Nanobody Substitutions Against the Membrane-Bound Inhibitor of C-Type Lysozyme

The target is the membrane-bound inhibitor of C-type lysozyme from Atopomonas; the sequence shown may be one domain of it.

Target sequence: MLRLGLVAVLFGLAGCASQPGTPFSQPAAWQHWQCEGGEQFRWRFADASNEVVELRLDALAFTLPRQPSGSGMLYSDATLVFHAKGDEALLYWAADDELIGRACRAAQGAGQ

Starting nanobody: QVQLVESGGGLVQTGGSLRLSCAASGRTDSIIAIGWFRQAPGKEREFVSSIIWVFGDTFYANSVKGRFTISRDNAKNTVYLQMNSLKAEDTAVYYCAAARPGASSYTDPAEFTYWGQGTQVTVSS

Predicted complex (target, then binder):
């Protein structure tokens, strides 16, 4: 007498899928900053290396590589200069050295 | 677009003091740093001192540390170099210079864009 045994197919491997590893860390949180003259922008480090800053000024978006600097952190391209030291920064248009903002700081410290 | 005018040079005996002034005018919000450089006859122009206009950081050549002090008066757009304990080897033409935003060095004359006409400092024995 032939009894058909139920072959349970184990699907246990579907739950073992890991996300493909990314070789670099995630971007930092966006910081909201305001300058003495009222200009506002957002910026973040693109990853934990701090070699690139992403910056948003109104509708404009910038990706700023780190540059050599004798004081503070300097992030610039052909269009924009972002120069930070301590809790303060300066922001300039690179082509004509026009000041966008000075004494730029994290927006009012309540995290707002 | 930025003009720099030095003053305060002159003749002084060894051990004496002078104060140099650098008055900036024009688009002064378009500079990041002001520095002092000097050139003796037959020598290369050399770094003396600099100050970051907004952040206030100061830099000094090793040969002048402890004798010279750089400072600023933001209300007058003026930088000062107080030179004490002057030596014969301090004899030179002193130049004020300003660096644009994005300059990577505050001690390299090649990183400075705007220059004054210079003021003579002569230290006699």
């Amino acid at each position: 007498m032939l009894r058909l045994g139920l072959v349970a197919v184990l699907f246990g491997l579907a739950g073992c899928a890991s996300q493909p590893g990314t070789p670099f860390s995630q971007p930092a949180a966006w910081q909201h900053w305001q300058c003495e003259g009222g200009e506002q922008f957002r910026w973040r480090f693109a990853d934990a290396s701090n070699e690139v800053v992403e910056l948003r000024l109104d509708a404009l978006a910038f990706t700023l590589p780190r540059q050599p600097s004798g004081s503070g952190m300097l992030y610039s391209d052909a269009t924009l200069v972002f120069h930070a030291k301590g809790d303060e920064a300066l922001l300039y248009w690179a082509a004509d050295d026009e000041l966008i903002g000075r004494a730029c700081r994290a927006a009012q410290g309540a995290g707002q | 677009q930025v003009q720099l005018v030095e003053s305060g040079g002159g003749l002084v005996q060894t051990g004496g003091s002078l104060r140099l002034s650098c008055a900036a005018s024009g688009r002064t919000d378009s500079i990041i740093a002001i520095g002092w450089f000097r050139q003796a006859p037959g020598k290369e122009r050399e770094f003396v001192s600099s100050i970051i206009w907004v952040f206030g950081d100061t830099f000094y050549a090793n040969s002048v540390k402890g004798r010279f002090t750089i400072s600023r008066d933001n209300a007058k757009n003026t930088v000062y170099l107080q030179m004490n304990s002057l030596k014969a080897e301090d004899t030179a033409v002193y130049y004020c210079a300003a660096a644009r935003p994005g300059a990577s060095s505050y001690t390299d004359p090649a990183e400075f864009t705007y220059w004054g006409q210079g003021t003579q400092v002569t230290v006699s024995s």

Every structure and every effect on binding described here was computed, taken from how a structure prediction model scores the interface; nothing was measured.

1. The first candidate carries Y106S, in CDR3 of the binder, and comes out far behind the reference, here the starting design, in the prediction. (Residues are numbered straight along each chain, not by an antibody scheme.) In the reference, Y106 lies against G70 and S71 in a loop of the target. S106 only grazes G70. Elsewhere, the binder's I52 picks up S71, while F55 gains A84 but lets go of L90. The likely reason for the drop is size: serine is too small to replace the broad aromatic surface of tyrosine, and the new contacts don't make up for it. The reference is unchanged.

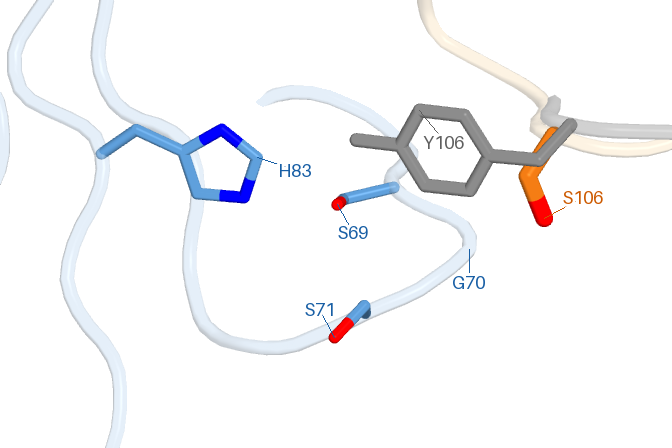
Y106S in close-up, with the old side chain in gray, the new one in orange and target residues S69, G70, S71 and H83 in blue. The close-ups each come from a single predicted structure, whose polar contacts are dashed; some don't hold up in repeat predictions, and the text doesn't count them.

2. The next candidate has R100M, also in CDR3, and is predicted to diminish binding severely. R100 of the binder pairs its positive charge with the negative charge of the target's D97, forming a salt bridge, and also rests against that residue. With M100 the model finds no placement it trusts, so there are no new contacts to read. Methionine is long but uncharged, so the lost charge pairing probably matters. The reference stays as it was.

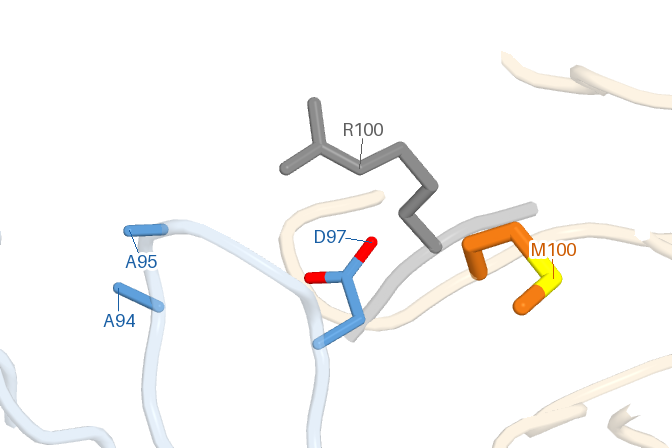
R100M in close-up, with target residues A94, A95 and D97.

3. I32V + V54A + R100V changes one residue in each of the three CDRs, and this candidate falls far behind the reference in the prediction. Before the change, I32 lightly touches the target's H83 and L90, V54 sits against L90, and R100 holds its salt bridge with D97. Afterwards the binder has no dependable position on the target. Two greasy side chains have been trimmed and a positive charge removed, any of which could hurt; made together, they can't be ranked. None is kept.

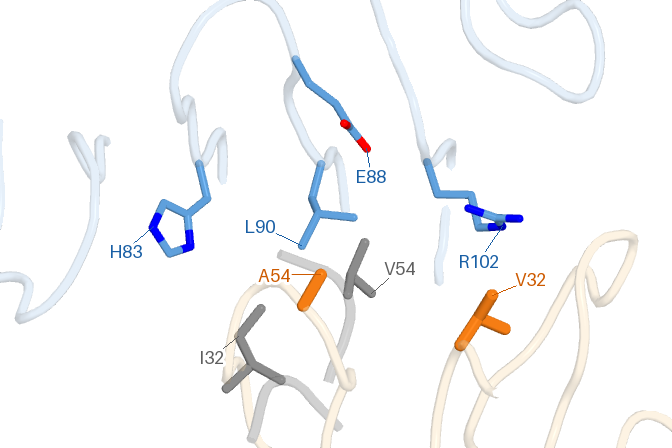
V54A and I32V in close-up, with target residues H83, E88, L90 and R102.

4. S30D, in CDR1, is the only substitution in this candidate, which is predicted to bind far more weakly than the reference. The side chain of S30 hydrogen-bonds to the backbone of the target's D97, and the residue also packs against D97. Once aspartate is there, the model offers no reliable pose. Aspartate is both larger than serine and negatively charged, and it would sit beside an acidic residue, so bulk, charge repulsion or both may be to blame. S30 remains in the reference.

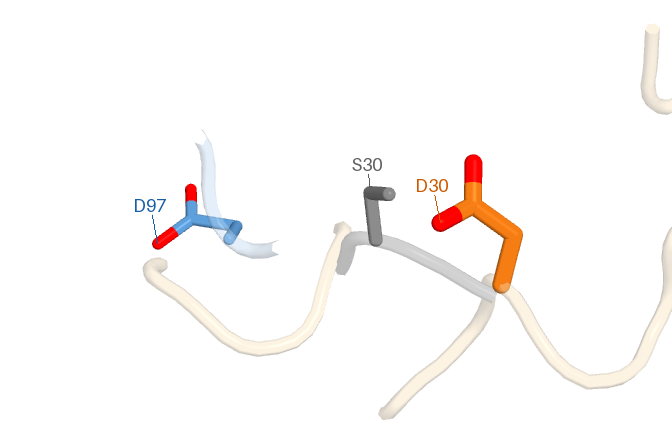
S30D in close-up, with target residue D97.

5. I32R + F55Y + G102F spans CDR1, CDR2 and CDR3, and the prediction puts this candidate far behind. F55 is the broadest contact of the three in the reference, covering H83, K85, E88 and L90 on the target's strands. I32 and G102 make only light contact, the first with H83 and L90, the second with L74 and V81. None of these contacts can be followed into the new candidate, because its pose is not trustworthy. The substitutions bring in a positive charge, a hydroxyl group and a bulky ring respectively, and the result doesn't say which one does the damage. All three are dropped.

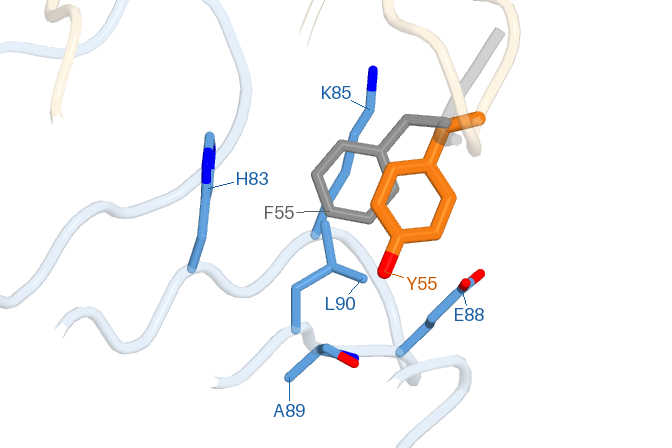
F55Y in close-up, the variant laid onto the earlier design's pose, with target residues H83, K85, E88, A89 and L90.

6. I32Q + G102V + Y106N comes next, and it too is predicted to diminish binding heavily. Y106 covers G70 and S71 in the reference, while I32 and G102 sit at the edges of the contact, near H83 and L90 and near L74 and V81. The model cannot settle the altered binder on the target. Asparagine is much smaller than tyrosine and has no aromatic ring, so Y106N is a reasonable suspect, but the other two substitutions share the blame until tested apart. The reference carries none of them forward.

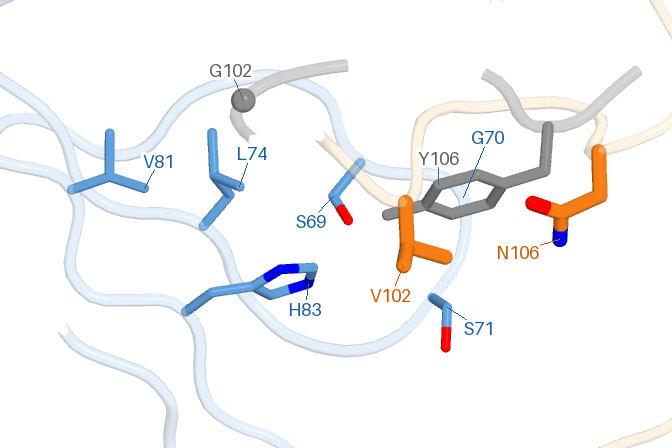
Y106N and G102V in close-up, with target residues S69, G70, S71, L74, V81 and H83.

7. S30N returns to CDR1 with a single substitution, and the candidate comes out far behind the reference in the prediction. Again the starting point is S30, with its side-chain hydrogen bond to the backbone of D97 and its packing on that residue, and again no credible pose remains. Asparagine is polar but uncharged, so charge repulsion cannot be the whole story at this position. What asparagine and aspartate share is greater size than serine, which suggests that the space beside D97 is tight. Serine stays.

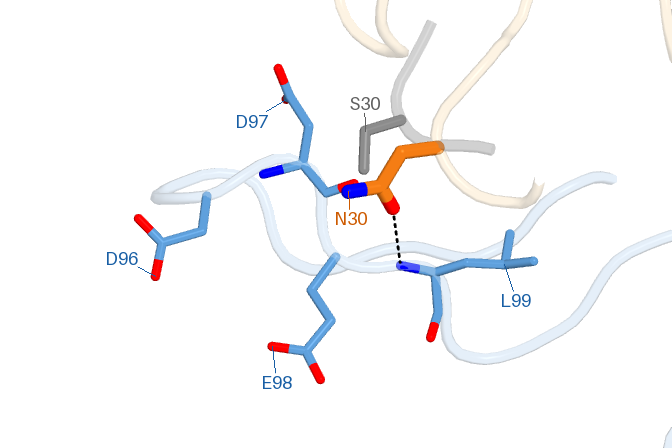
S30N in close-up, with target residues D96, D97, E98 and L99.

8. R100V, on its own this time, is predicted to weaken binding drastically. The residue at stake is the CDR3 arginine that forms the salt bridge with the target's D97. Valine is short and uncharged, and the model cannot place the resulting binder with confidence. Together with R100M, this suggests that a neutral, greasy side chain is a poor partner for D97, whether long or short. It also shows that R100V alone is enough to sink a candidate, which makes it a sufficient explanation for the third one. R100 is retained.

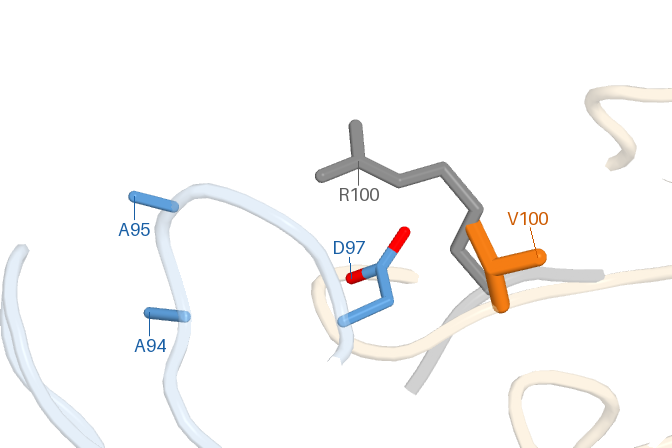
R100V in close-up, the variant laid onto the earlier design's pose, with target residues A94, A95 and D97.

9. R27Q + D29N + A103L puts two substitutions in CDR1 and one in CDR3, and the candidate ranks far below the reference in the prediction. The side chain of R27 hydrogen-bonds to the backbone of the target's D96. D29 lightly meets Y92, L99 and R102, and A103 just reaches L74. No convincing pose survives the change. Two charged side chains become neutral and a small one becomes bulky, but the three effects cannot be separated. The reference is not updated.

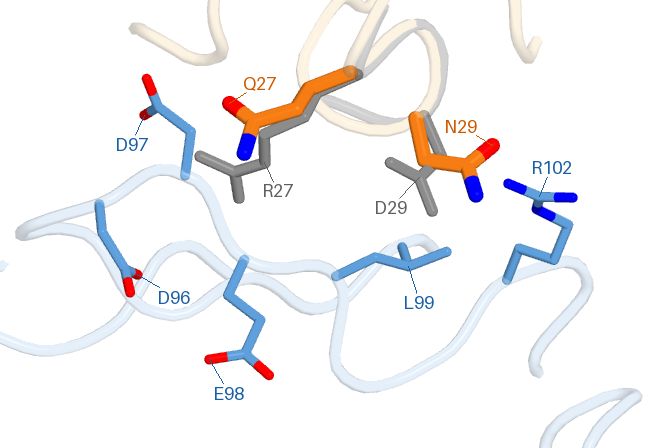
D29N and R27Q in close-up, the variant laid onto the earlier design's pose, with target residues D96, D97, E98, L99 and R102.

10. S30G + A103L + Y106F is the tenth candidate, and the prediction places it far behind. Glycine has no side chain with which to keep the S30 hydrogen bond to the D97 backbone. Phenylalanine keeps the aromatic ring of Y106, which packs on G70 and S71, but lacks its hydroxyl group. Leucine is larger than the alanine that skims L74. The model gives no firm pose, so the loss at S30 is a plausible cause but not an isolated one. All three original residues are restored.

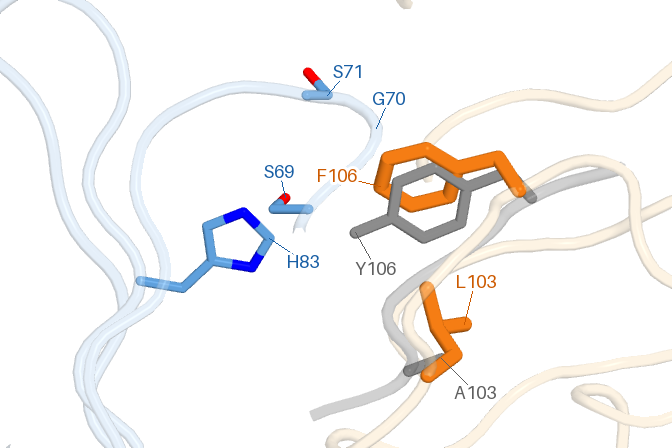
Y106F and A103L in close-up, the variant laid onto the earlier design's pose, with target residues S69, G70, S71 and H83.

11. S104L, a single CDR3 substitution, is predicted to cut binding sharply. S104 packs on the target's P68 and shares a backbone-to-backbone hydrogen bond with G70. With leucine there, the pose can no longer be relied on. A backbone hydrogen bond doesn't depend directly on the side chain, so the likelier problem is leucine's bulk where a small residue had fitted against the loop. S104 is kept.

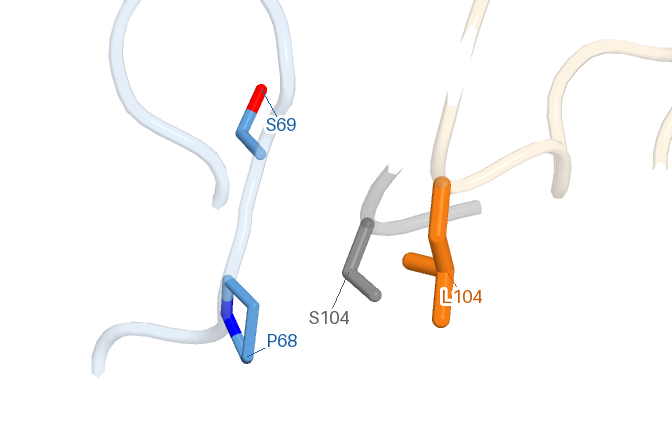
S104L in close-up, with target residues P68 and S69.

12. R27L, in CDR1, comes out behind the reference in the prediction, by a plain margin rather than a drastic one. Here there is a pose to inspect. The side-chain hydrogen bond from R27 to the backbone of D96 is gone, and L27 makes no lasting contact with the target. Other contacts thin out as well: F55 no longer packs on E88, D57 on K85, or Y106 on S71. Leucine cannot form the lost hydrogen bond, which probably accounts for part of the decline. Arginine stays at position 27.

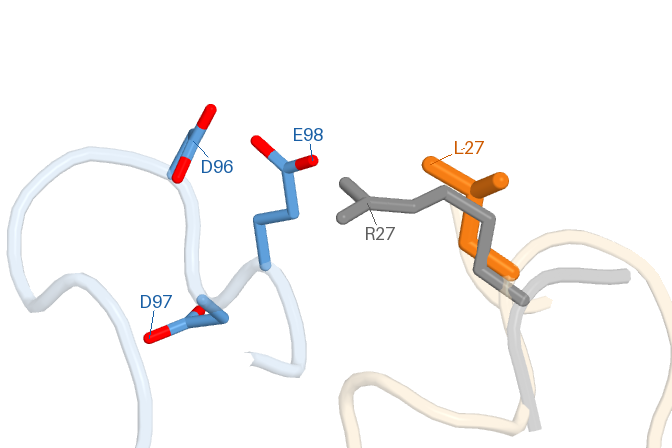
R27L in close-up, with target residues D96, D97 and E98.

13. F55I, in CDR2, gives a candidate predicted to bind far less well than the reference. F55 spreads over H83, K85, E88 and L90 of the target, and with isoleucine in its place the model reaches no confident arrangement. Isoleucine is still greasy, so hydrophobicity alone seems not to be enough here; the missing aromatic ring may be what counts. F55 is left in place.

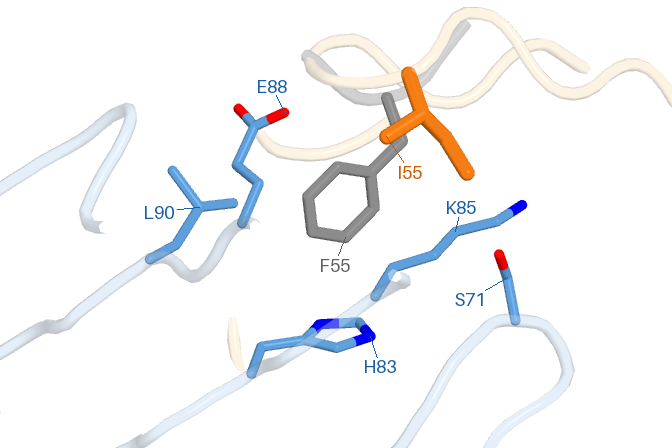
F55I in close-up, the variant laid onto the earlier design's pose, with target residues S71, H83, K85, E88 and L90.

14. F55Y + D57N + R100Y alters two CDR2 positions and one in CDR3, and the candidate falls far behind in the prediction. This time the binder is modelled in a different pose. Y55 packs on L57, L60 and W93 and hydrogen-bonds to D58, while N57 packs on W93 and hydrogen-bonds to W93 and E98. Y100 finds no stable partner. In the reference, D57 and R100 form salt bridges with the target's K85 and D97, and neither replacement carries a charge that could keep them. That may be why the original site is abandoned, though the three substitutions were not tested apart. The reference holds.

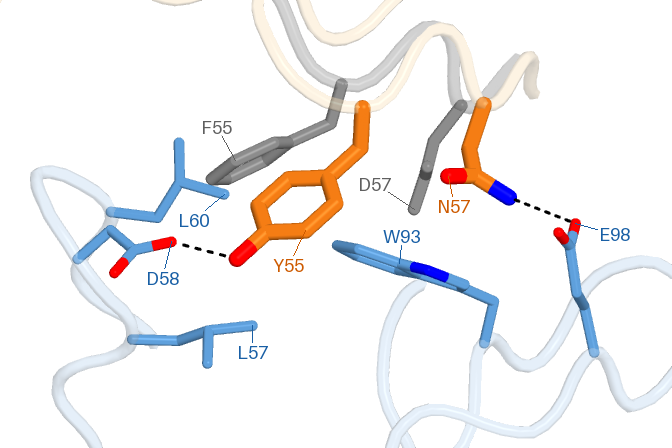
F55Y and D57N in close-up, the old binder laid onto the new pose, with target residues L57, D58, L60, W93 and E98.

15. F55L is another single substitution in CDR2, and it is predicted to diminish binding by a large margin. As with isoleucine, the contacts of F55 with H83, K85, E88 and L90 give way to a binder the model cannot position reliably. Leucine and isoleucine are both greasy and both lack a ring, so the pair strengthens the inference that this patch calls for an aromatic side chain. Phenylalanine remains.

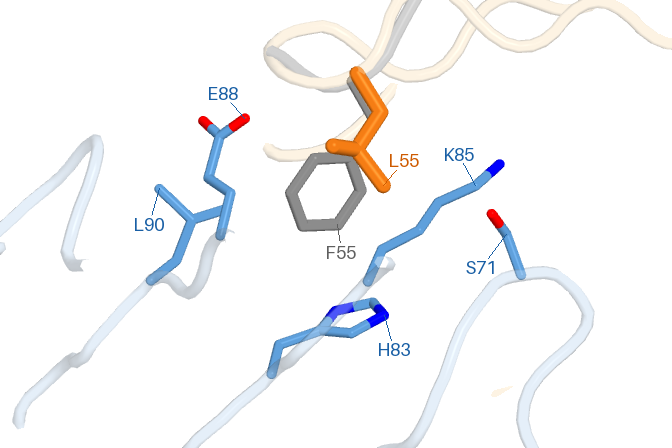
F55L in close-up, the variant laid onto the earlier design's pose, with target residues S71, H83, K85, E88 and L90.

16. G102V, in CDR3, is tested alone, and the candidate comes out ahead of the reference in the prediction. Its own contacts hardly change: V102, like G102, only lightly touches the target's L74 and V81. The one recorded gain is elsewhere, where F55 now also packs on A84. These contacts do little to explain the improvement. The result does show that G102V need not be harmful, so the failure of the sixth candidate more likely lies with its partners. G102V is carried forward, and this candidate becomes the reference.

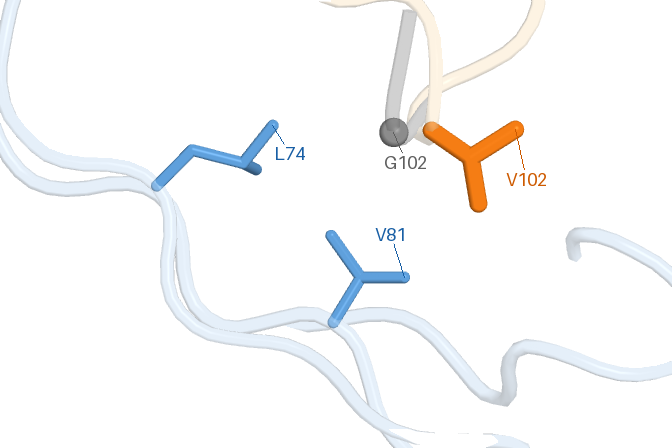
G102V in close-up, with target residues L74 and V81.

17. I52A + V54Y + V102G makes two substitutions in CDR2 and returns position 102 to glycine, and the candidate is predicted to boost binding over the new reference. Y54 packs on L90 and R102 of the target, where V54 had packed on E88 and L90. A52 loses a light touch on S71, and G102 still brushes L74 and V81. In CDR1, R27 adds a hydrogen bond to the backbone of D97, the backbone of D29 bonds to Y92, and I32 packs on H83, while D29 gives up a salt bridge with R102. Tyrosine's larger aromatic surface may help, but the gain belongs to the set of three. All are carried forward, so the reference is now the starting design with I52A and V54Y.

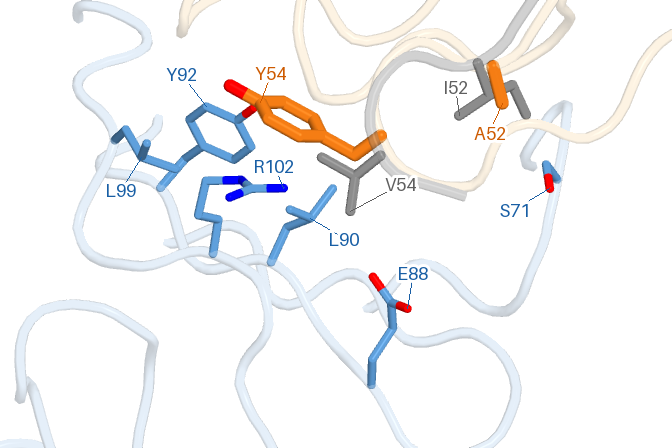
V54Y and I52A in close-up, with target residues S71, E88, L90, Y92, L99 and R102.

18. Y54S + R100G + S104G is the last candidate, and it comes out far behind the reference in the prediction. Y54 had packed on L90 and R102, R100 had held its salt bridge with D97, and S104 had rested on P68. All three side chains are cut down or removed, and the model no longer commits to a pose. Losing the charge of R100 is probably costly, given the earlier single substitutions there, but the shares of the other two remain unknown. The reference stands.

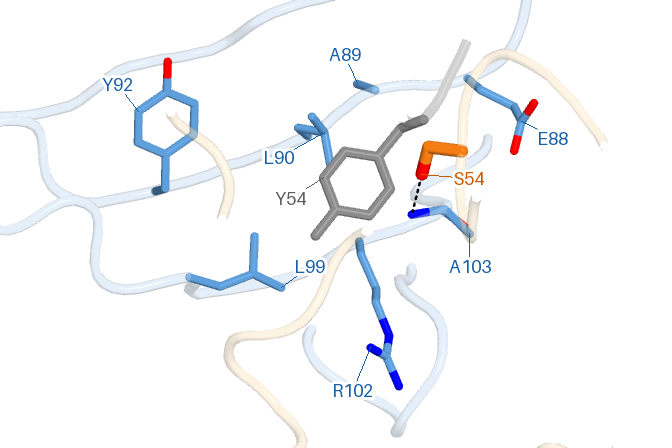
Y54S in close-up, with target residues E88, A89, L90, Y92, L99, R102 and A103.

The best design overall is therefore the seventeenth candidate, which differs from the start by I52A + V54Y and is predicted to bind far better.

Final nanobody: QVQLVESGGGLVQTGGSLRLSCAASGRTDSIIAIGWFRQAPGKEREFVSSIAWYFGDTFYANSVKGRFTISRDNAKNTVYLQMNSLKAEDTAVYYCAAARPGASSYTDPAEFTYWGQGTQVTVSS

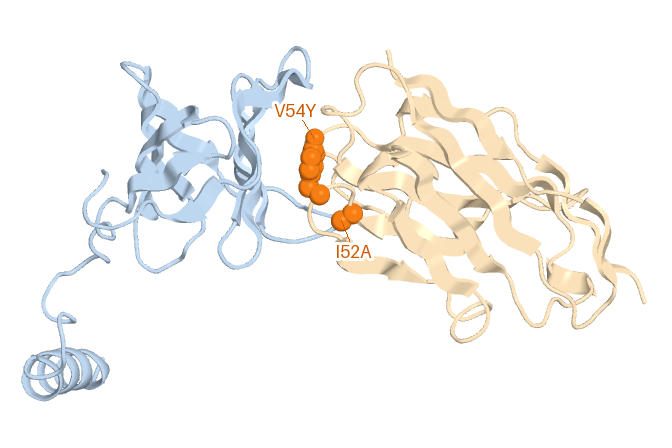
The whole final complex, with the target in pale blue, the binder in pale orange and the side chains that differ from the start shown as orange spheres.

What this target wants from a binder, as far as the predictions go, is a set of matched charges around a greasy, aromatic center. The clearest case is position 100, where arginine faces the target's D97: methionine and valine each fail alone, so the predictions favor a positive charge and advise against neutral replacements. At position 55, phenylalanine covers H83, K85, E88 and L90, and isoleucine and leucine are both poor substitutes. Tyrosine there was tried only alongside other substitutions, so it remains an open question.

Small residues matter too. Position 30 favors serine, which is compact and able to hydrogen-bond to the backbone of D97; aspartate and asparagine both fare badly. Position 104, against P68, favors serine over bulky leucine. Position 106 favors a large aromatic side chain over G70 and S71, since serine is far too small, while phenylalanine was never tested alone. Position 27 favors arginine over leucine, with a milder penalty than elsewhere.

Other lessons are more tentative. Tyrosine at 54, reaching L90 and R102, belongs to the best design, but it arrived with two other substitutions. Position 102 accepts glycine or valine. Aspartate at 57 pairs with K85 and looks worth keeping, though its only replacement came in a group. P101, which packs on Y92 and D97, was never varied. Overall, the predictions favor keeping the charged and compact contacts around D97 intact and looking for gains at the edge of CDR2.